Side-chain swaps in an antibody Fv against a Pseudomonas transcriptional regulator

The target was a transcriptional regulator from Pseudomonas, possibly a single domain of the full protein.

Target sequence: MNRALQVCGNNQSELARRCGVKQPHVWKWLKAGRVPTERVLAVSRASGGTVLPHELRPDLSDIFPAPLVGIASAA

Starting Fv: VH: EVKLVESGEGLVKPGGSLKLSCAASGFTFSDYWMSWVRQTPEKRLDWVAYINSFGNTIYYADTVKGRFTISRDNARNTLYLQMSSLKSEDTAMYYCTRIDIGPYYLEMDVWGTGTTVTVSS VL: DIVMTQSQKFMSTSVGDRVSVTCKASQNIYDFLAWYQQKSGQSPKVVIYSASYRYSGVPDRFTGSGSGTDFTLTISNVQSEDLAEYFCHQLLGRSWTFGGGTKLEIK

Backbone model:
């Protein structure tokens, strides 16, 4: 979540707009520390794909498996 | 009318430098992520780099990392690509692209006309 | 990097036919895939985004399908103006990659 917010200029309203929700939804997700399952792909898209689905919900690895090493480039 | 126009074409020697520009019009430039994509003489498309709307998230293809710098000037509606340490494999048509991002979409929805970079000894 | 493979380099068809262009990803990319059309002498143009949605102004005869690793662009009732090269493109992660392209020829 924090990286998705960063790519939106640390603006919760901007992230909300790109995700198709209102700013209070984004605030709740930040407080909870996780994104609802049905919103994971939208948040990943709002980050330009730079935040991977498994990074948003690592607890749901069956649905959002961690990628092979080749996807995550070394920082 | 949404439009992207690249400029800065050139013929350079290996090891040389060149700066490309992309002029944007017909849309709010600062709302969009931007990218450079190149098309080789063999017609293969290679993504080069992208930059978010604020300029604080930047990624490069491994083949250009350390040699190319993407940047933008939102006040002038212009995207840039500074290329250095050029190699023959950098020879291509370079396109500026607009990236459209939303809850159900992420794609390069507008492409420029292209500008040619030739690197030859 | 995620490798995008278009196994058919070129395809030949006739007006009115139905043709399918395939694209395979080396890893799960969900629906983070777009299809681009490039006519000779022109810049590429997006036709399908998010694997299956038509971009504005794209005719109904263009259909995208698939998710995960296997994707298909289908053109039904092919028209002469569909003569082009078609590229798939994955947009997942910090490095984006294109398929090698499929050139569609109209007899």
């Amino acid at each position: 979540m924090n990286r998705a917010l960063q790519v939106c200029g640390n603006n919760q309203s901007e992230l909300a707009r790109r995700c198709g929700v209102k700013q209070p939804h984004v605030w709740k997700w930040l407080k909870a520390g996780r994104v609802p399952t049905e919103r994971v792909l939208a948040v990943s898209r709002a980050s330009g794909g730079t935040v991977l689905p498994h990074e948003l919900r690592p607890d749901l690895s069956d649905i959002f498996p961690a990628p092979l090493v080749g996807i995550a480039s070394a920082a | 009318e949404v439009k992207l126009v690249e400029s800065g074409e050139g013929l350079v020697k290996p090891g040389g430098s060149l700066k490309l520009s992309c002029a944007a019009s017909g849309f709010t430039f600062s709302d969009y992520w931007m990218s450079w994509v190149r098309q080789t003489p063999e017609k293969r498309l290679d993504w080069v780099a992208y930059i978010n709307s604020f300029g604080n998230t930047i990624y490069y293809a491994d083949t250009v990392k350390g040699r190319f710098t993407i940047s933008r000037d939102n006040a002038r509606n212009t995207l840039y690509l500074q290329m250095s340490s050029l190699k023959s494999e950098d020879t291509a048509m370079y396109y500026c692209t607009r990236i459209d991002i939303g809850p159900y979409y992420l794609e390069m929805d507008v492409w420029g006309t292209g500008t040619t970079v030739t690197v030859s000894s | 990097d995620i490798v995008m493979t278009q196994s058919q380099k070129f395809m030949s068809t006739s007006v009115g036919d139905r043709v399918s262009v395939t694209c395979k990803a080396s890893q799960n990319i969900y629906d983070f895939l777009a299809w681009y059309q490039q006519k000779s002498g022109q810049s590429p143009k997006v036709v399908i985004y998010s694997a299956s949605y038509r971009y504005s102004g794209v005719p109904d005869r263009f259909t995208g399908s698939g998710s995960g690793t296997d994707f298909t662009l289908t053109i039904s009732n092919v028209q002469s103006e569909d003569l082009a090269e078609y590229f798939c493109h994955q947009l997942l992660g910090r490095s984006w990659t294109f398929g090698g392209g499929t050139k569609l020829e109209i007899k």

The site took in V7, R18, the stretch from L41 to P53 and part of the C-terminal tail, mixing nonpolar patches with arginines. Binder residues carry the prefix H: (heavy chain) or L: (light chain), target residues have none, and numbering is sequential along each chain. All structures and binding outcomes here were computed, and none was measured.

Round 1. The L:F32M/L:S95E variant was predicted to bind more weakly than the starting design. L:F32 in CDR-L1 had rested against S44 and R45, while L:S95 had no stable contact. The variant could not be placed reliably on the target. Losing the flat ring may have mattered, but the added charge could not be ruled out.

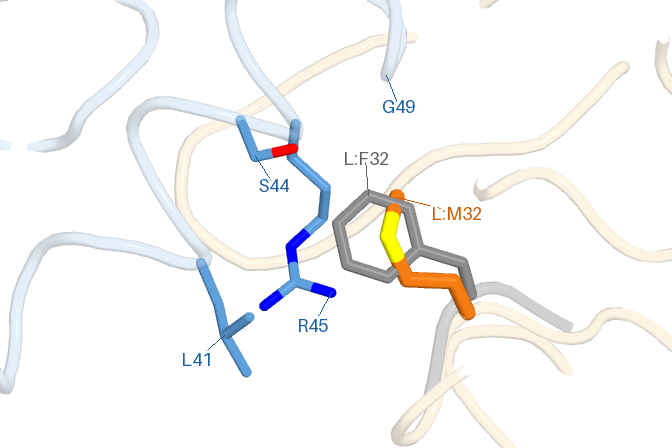
L:F32M overlaid on the earlier pose near L41, S44, R45 and G49, with the old side chain gray, the new one orange and target residues blue. In every panel, a dashed line is a polar contact in that particular model; a bond that most other predictions lack is treated as absent in the text.

Round 2. L:R94I was evaluated, and its predicted effect on binding was neutral. The CDR-L3 arginine had sat near the like-charged R3. Isoleucine packed against T50, A72 and S73 and made a backbone hydrogen bond with A72. H:N56 lost its bond to Q6, perhaps offsetting these gains, and the swap was not kept.

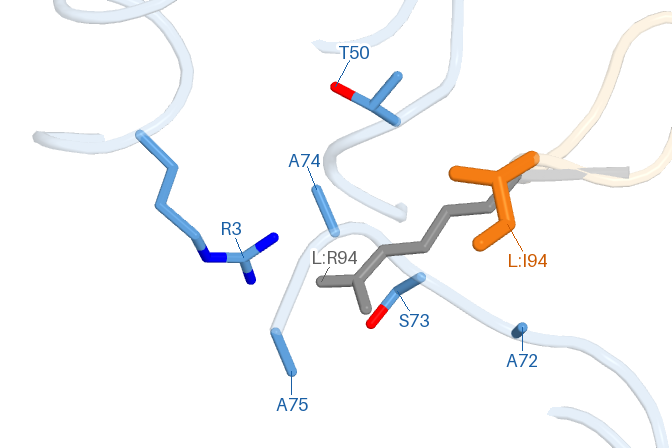
L:R94I with R3, T50, A72 and S73.

Round 3. After H:Y50S/L:Y30M/L:F32L, predicted affinity decreased. The rings removed had covered T50 (H:Y50), the L41/P53/F64 patch (L:Y30), and S44 and R45 (L:F32). No dependable pose emerged. The replacements probably covered too little surface, though no single swap could be blamed.

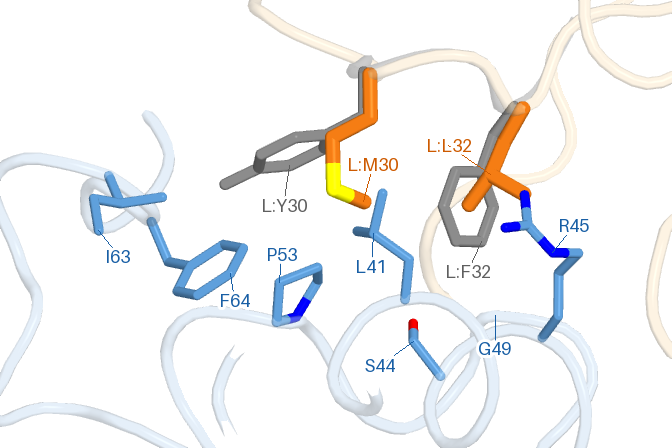
L:Y30M and L:F32L overlaid on the earlier pose, near L41, S44, R45, P53 and F64.

Round 4. Modelled with the target, H:L106N/L:L92P appeared to be a weaker binder. H:L106 in CDR-H3 had lain against R45 and G48, and L:L92 in CDR-L3 against L52. The new pose was uncertain. Asparagine put a polar group at a packing position and proline may have distorted its loop, so either could have been responsible.

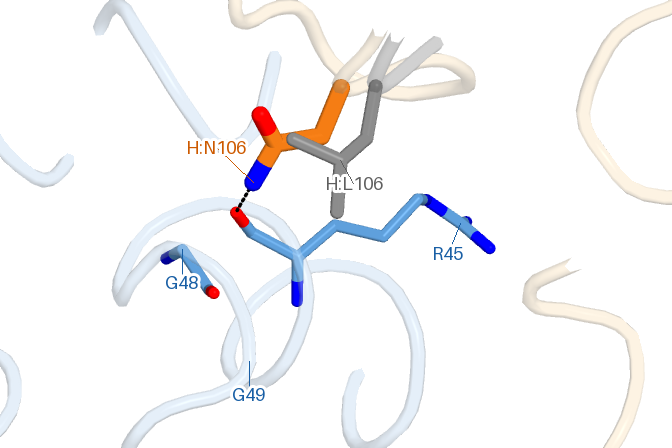
H:L106N with R45, G48 and G49.

Round 5. The H:D31S variant's predicted affinity was maintained. H:D31 in CDR-H1 had hydrogen-bonded to R18 through its backbone. Serine only grazed R18, but H:I101 now packed there, and L:R94 reached T50 and S73. The acidic side chain seemed dispensable, but the starting design was retained.

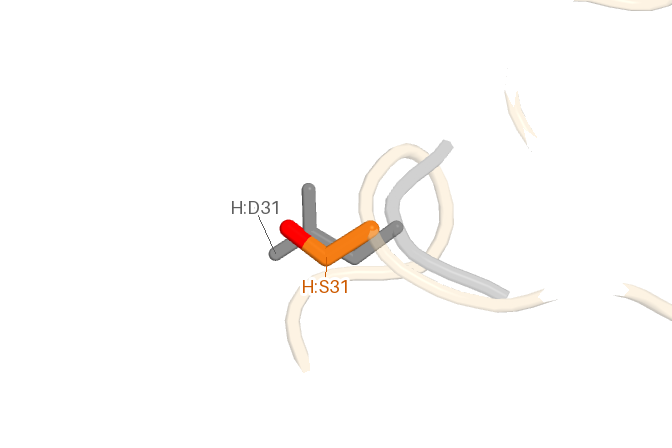
H:D31S, with no target residue near enough to be drawn.

Round 6. For H:Y50R, binding was predicted to be stronger than for the starting design. The CDR-H2 tyrosine had packed against T50, whereas arginine only brushed G48 and T50. L:R94 gained contact with S73, and H:N56 lost its bond to Q6. These contacts did not explain the improvement. The variant became the best design so far.

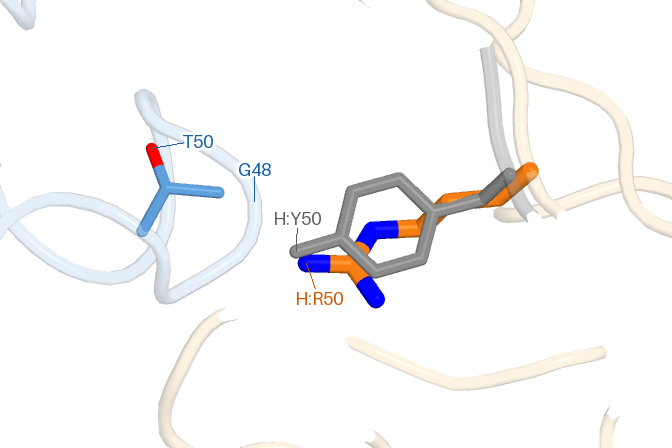
H:Y50R with G48 and T50.

Round 7. H:I101F had an unfavorable predicted effect on binding. The CDR-H3 isoleucine had nestled against R18 and A46, and with phenylalanine the complex could not be modelled confidently. Both residues are hydrophobic, so shape was the likelier problem, with a rigid ring fitting poorly where a compact, branched side chain had sat.

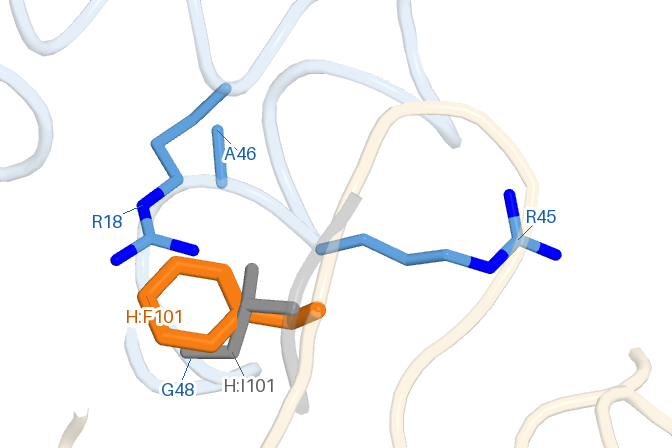
H:I101F with R18, R45, A46 and G48.

Round 8. Following H:G55T/H:N56D, predicted affinity stayed level with the best design so far. In CDR-H2, threonine added glancing contact with Q6, V7 and G9, while aspartate gave up the asparagine's faint touch on Q6. H:F54 traded G9 for R18, and the H:D31 bond to R18 and the L:R94 contact with S73 disappeared. This edge seemed tolerant, and neither swap was kept.

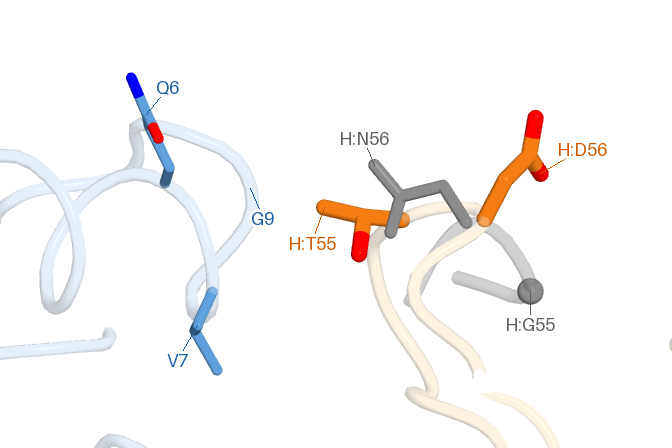
H:G55T and H:N56D near Q6, V7 and G9, with the old binder overlaid on the new pose.

Round 9. In the model, H:D31H/H:Y59S seemed no different as a binder and was set aside. Histidine kept the backbone bond to R18, which needs no particular side chain. Serine lost the packing of H:Y59 on T50 and only skimmed A75. L:W96 gained packing and a hydrogen bond at G48, possibly compensating, while L:Q27 let go of L68 and L:I2 of I71.

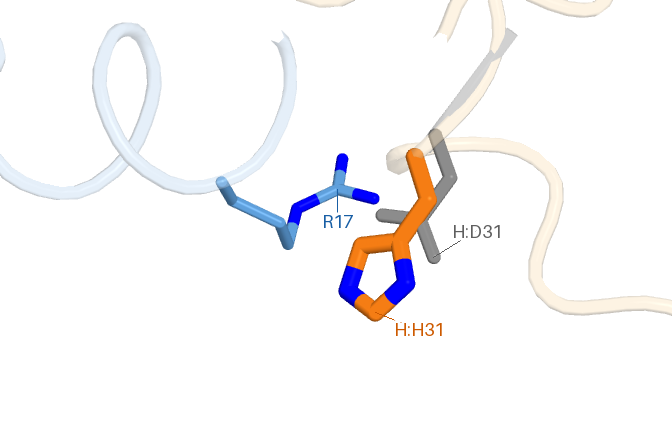
H:D31H with R17.

Round 10. The H:P103L variant's computed affinity was essentially unchanged, and it was not adopted. The CDR-H3 proline had packed against C19 and G20, with a backbone bond to R45. Leucine made only light contact with R18, C19 and G20. A new hydrogen bond from H:Y104 to R39 may have balanced the losses, which included bonds to R18 and L68.

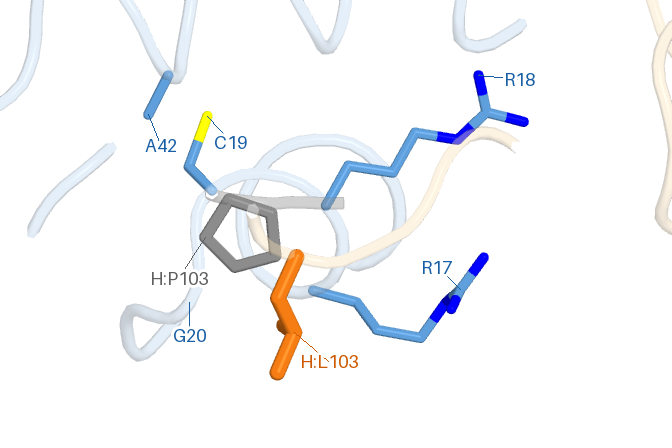
H:P103L with R18, C19 and G20.

Round 11. With L:Q27L/L:F32D, predicted binding was far weaker than that of the best design so far, and no reliable pose was found. L:Q27 had hydrogen-bonded to the L68 backbone, which a leucine side chain cannot do. L:F32 had covered L41, S44 and R45. Aspartate might seem a natural partner for R45, but it stripped away that nonpolar cover. Every variant lacking L:F32 had fared worse, though each carried other swaps too.

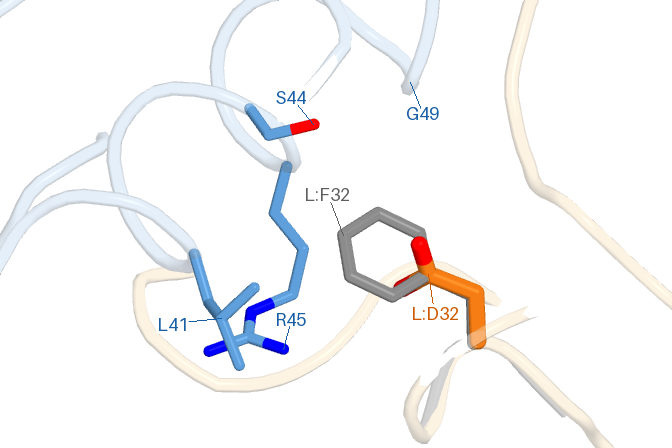
L:F32D overlaid on the earlier pose, near L41, S44, R45 and G49.

Round 12. H:N52I/H:S53T/H:Y59W was evaluated, and the prediction was favorable. Isoleucine gave up the H:N52 hydrogen bond to the V7 backbone, and threonine lost a faint contact with R18. Tryptophan spanned both V7 and T50, where tyrosine had reached only T50. Among other shifts, H:I101 gained a backbone bond to R17 and H:D31 lost its bond to R18. The broader ring was a plausible but unisolated contributor, and all three CDR-H2 swaps were carried forward.

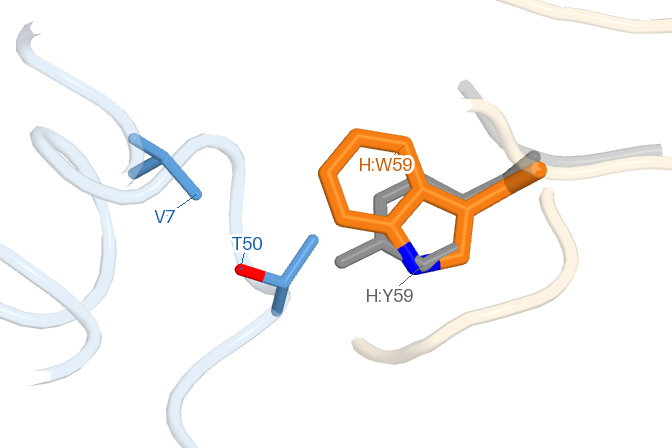
H:Y59W with V7 and T50.

Round 13. After H:R50H/H:I101Q/L:S50L, predicted affinity fell sharply. Histidine made no stable contact. Glutamine kept the backbone bond to R17 but lost the packing of H:I101 on R18 and A46. Leucine in CDR-L2 packed against R45, while H:L106 lost its hold there. H:W33 and H:Y104 gained contacts with R18, evidently without making up the loss, which could not be pinned on one swap.

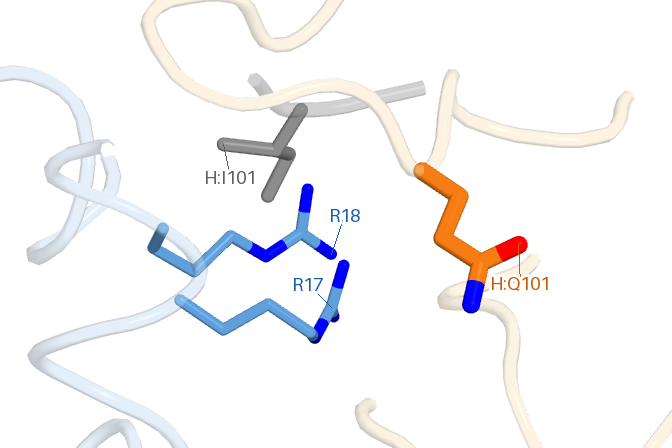
H:I101Q near R17 and R18, with the old binder overlaid on the new pose.

Round 14. The modelled H:I58E/L:R94I variant appeared to be a stronger binder, and both swaps were kept. Position H:58 had no stable contact before or after. L:R94 had none in this design either, whereas isoleucine again packed against T50, A72 and S73, with a backbone bond to A72. Since L:R94I alone had been neutral in round 2, the gain may have depended on H:I58E or on the swaps adopted in between.

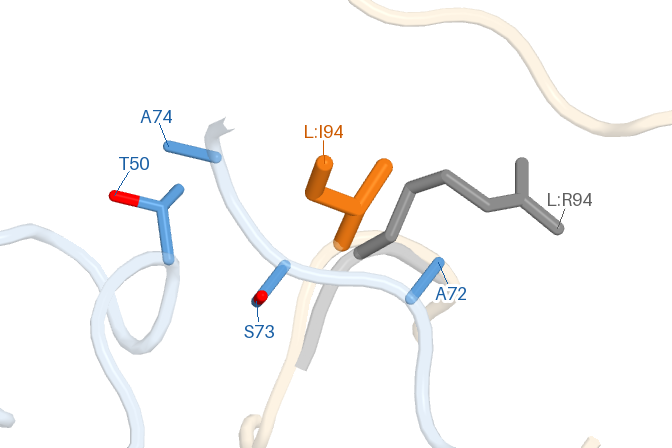
L:R94I with T50, A72, S73 and A74.

Round 15. The H:Y104R/H:Y105R variant's predicted affinity increased, and both swaps were carried forward. These CDR-H3 tyrosines had only grazed the target. H:R104 likewise brushed R45, and H:R105 sat near R17, a pairing that would normally repel. L:S50 gained a hydrogen bond to R45, which may have helped, but the arginines' own contacts did not account for the result.

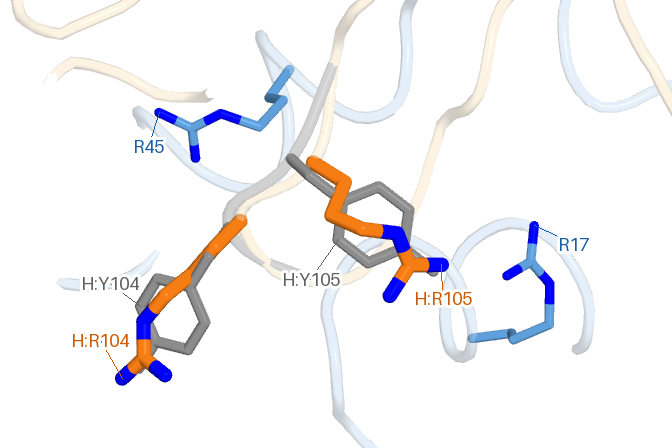
H:Y104R and H:Y105R with R17 and R45.

Round 16. For H:R105H/L:Q27F/L:Y30Q, predicted binding was weaker than for the best design so far. Histidine removed the like-charge pairing with R17. Phenylalanine spread over P65, A66, P67 and I71 but forfeited the L:Q27 hydrogen bonds to the L68 and V69 backbone. Glutamine at L:30 kept L41 and F64 and bonded to the I63 backbone, but lost P53. The new contacts may have been worth less than the old, although the swaps were not separated.

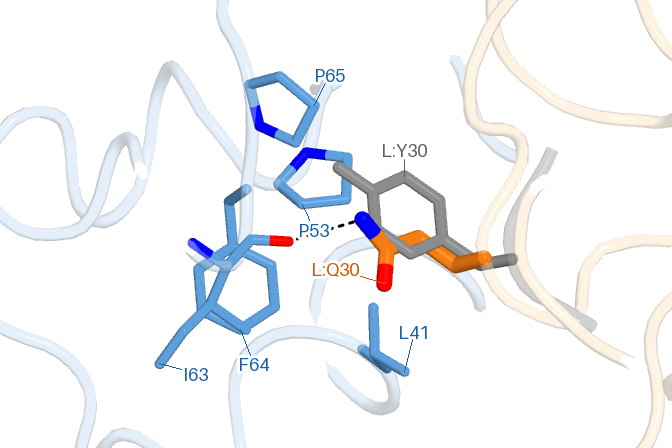
L:Y30Q with L41, P53, I63 and F64.

Round 17. The predicted effect of H:W59Y/H:I101L was unfavorable. Tyrosine kept T50 but no longer reached V7. Leucine retained R17 and R18 but lost A46, suggesting that even the position of a branch mattered here. H:P103 also lost R18, and L:I94 lost T50. Either swap could have caused the decline.

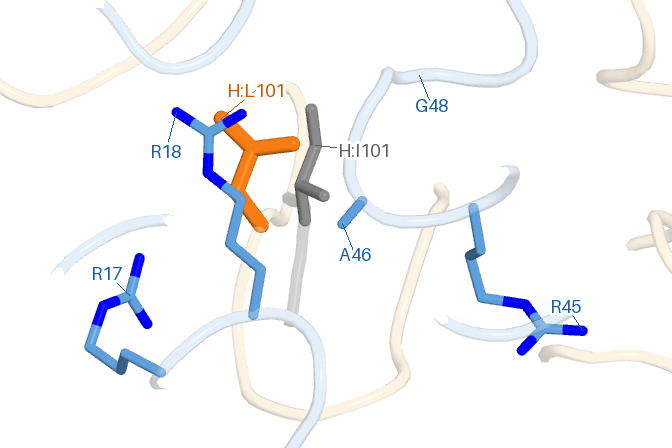
H:I101L with R17, R18 and A46.

Round 18. Following H:T53S/H:W59Y/H:L106F, predicted affinity dropped far below that of the best design so far. Serine merely brushed R18, and tyrosine again lost V7, though it touched A74. Phenylalanine kept the H:L106 contacts with R45 and G48 and added G49, but the L:S50 bond to R45 vanished. The ring may have crowded R45, though its effect was not isolated.

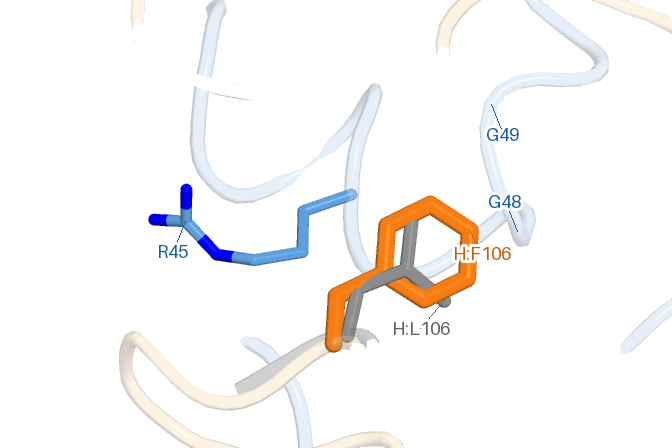
H:L106F with R45, G48 and G49.

The best design overall came from round 15 and carried H:Y50R/H:N52I/H:S53T/H:I58E/H:Y59W/H:Y104R/H:Y105R/L:R94I. It was predicted to bind far better than the start, with a confidently modelled interface.

Final Fv: VH: EVKLVESGEGLVKPGGSLKLSCAASGFTFSDYWMSWVRQTPEKRLDWVARIITFGNTEWYADTVKGRFTISRDNARNTLYLQMSSLKSEDTAMYYCTRIDIGPRRLEMDVWGTGTTVTVSS VL: DIVMTQSQKFMSTSVGDRVSVTCKASQNIYDFLAWYQQKSGQSPKVVIYSASYRYSGVPDRFTGSGSGTDFTLTISNVQSEDLAEYFCHQLLGISWTFGGGTKLEIK

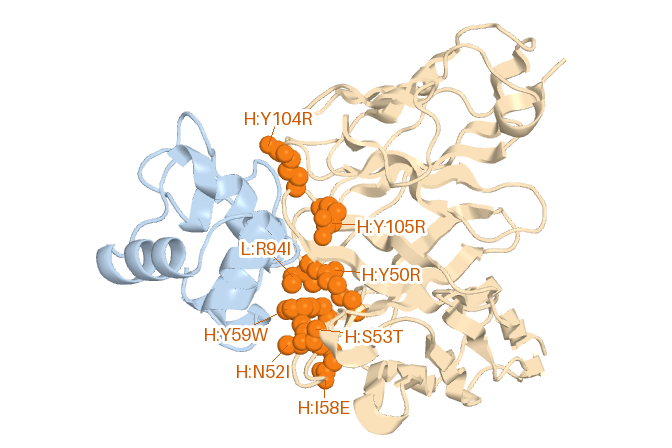
The final complex, with the target pale blue, the binder pale orange and side chains that differ from the start as orange spheres.

Taken together, the predictions favored aromatic cover on the target's nonpolar patches: H:W33 and H:W59 around V7, G48 and T50, L:Y30 on L41, P53 and F64, and L:F32 on S44 and R45. They favored branched aliphatic residues at H:I101 against R18 and A46, H:L106 against R45 and G48, and L:L92 against L52. L:I94 suited the tail, though it was neutral when tried alone. The retained polar anchors were the L:D31 salt bridge and L:S50 hydrogen bond to R45, and the bonds from L:Q27 and L:G93 to the target's backbone. Arginine was favored at H:50 and, as a pair, at H:104 and H:105, for unclear reasons, while H:31, H:55, H:56 and H:103 tolerated the swaps tried.

The predictions argued most directly against phenylalanine at H:101. On the weaker evidence of combined swaps, they also disfavored removing the L:Y30 and L:F32 rings, shrinking H:W59, replacing H:I101, H:L106 or L:L92, and making L:Q27 nonpolar.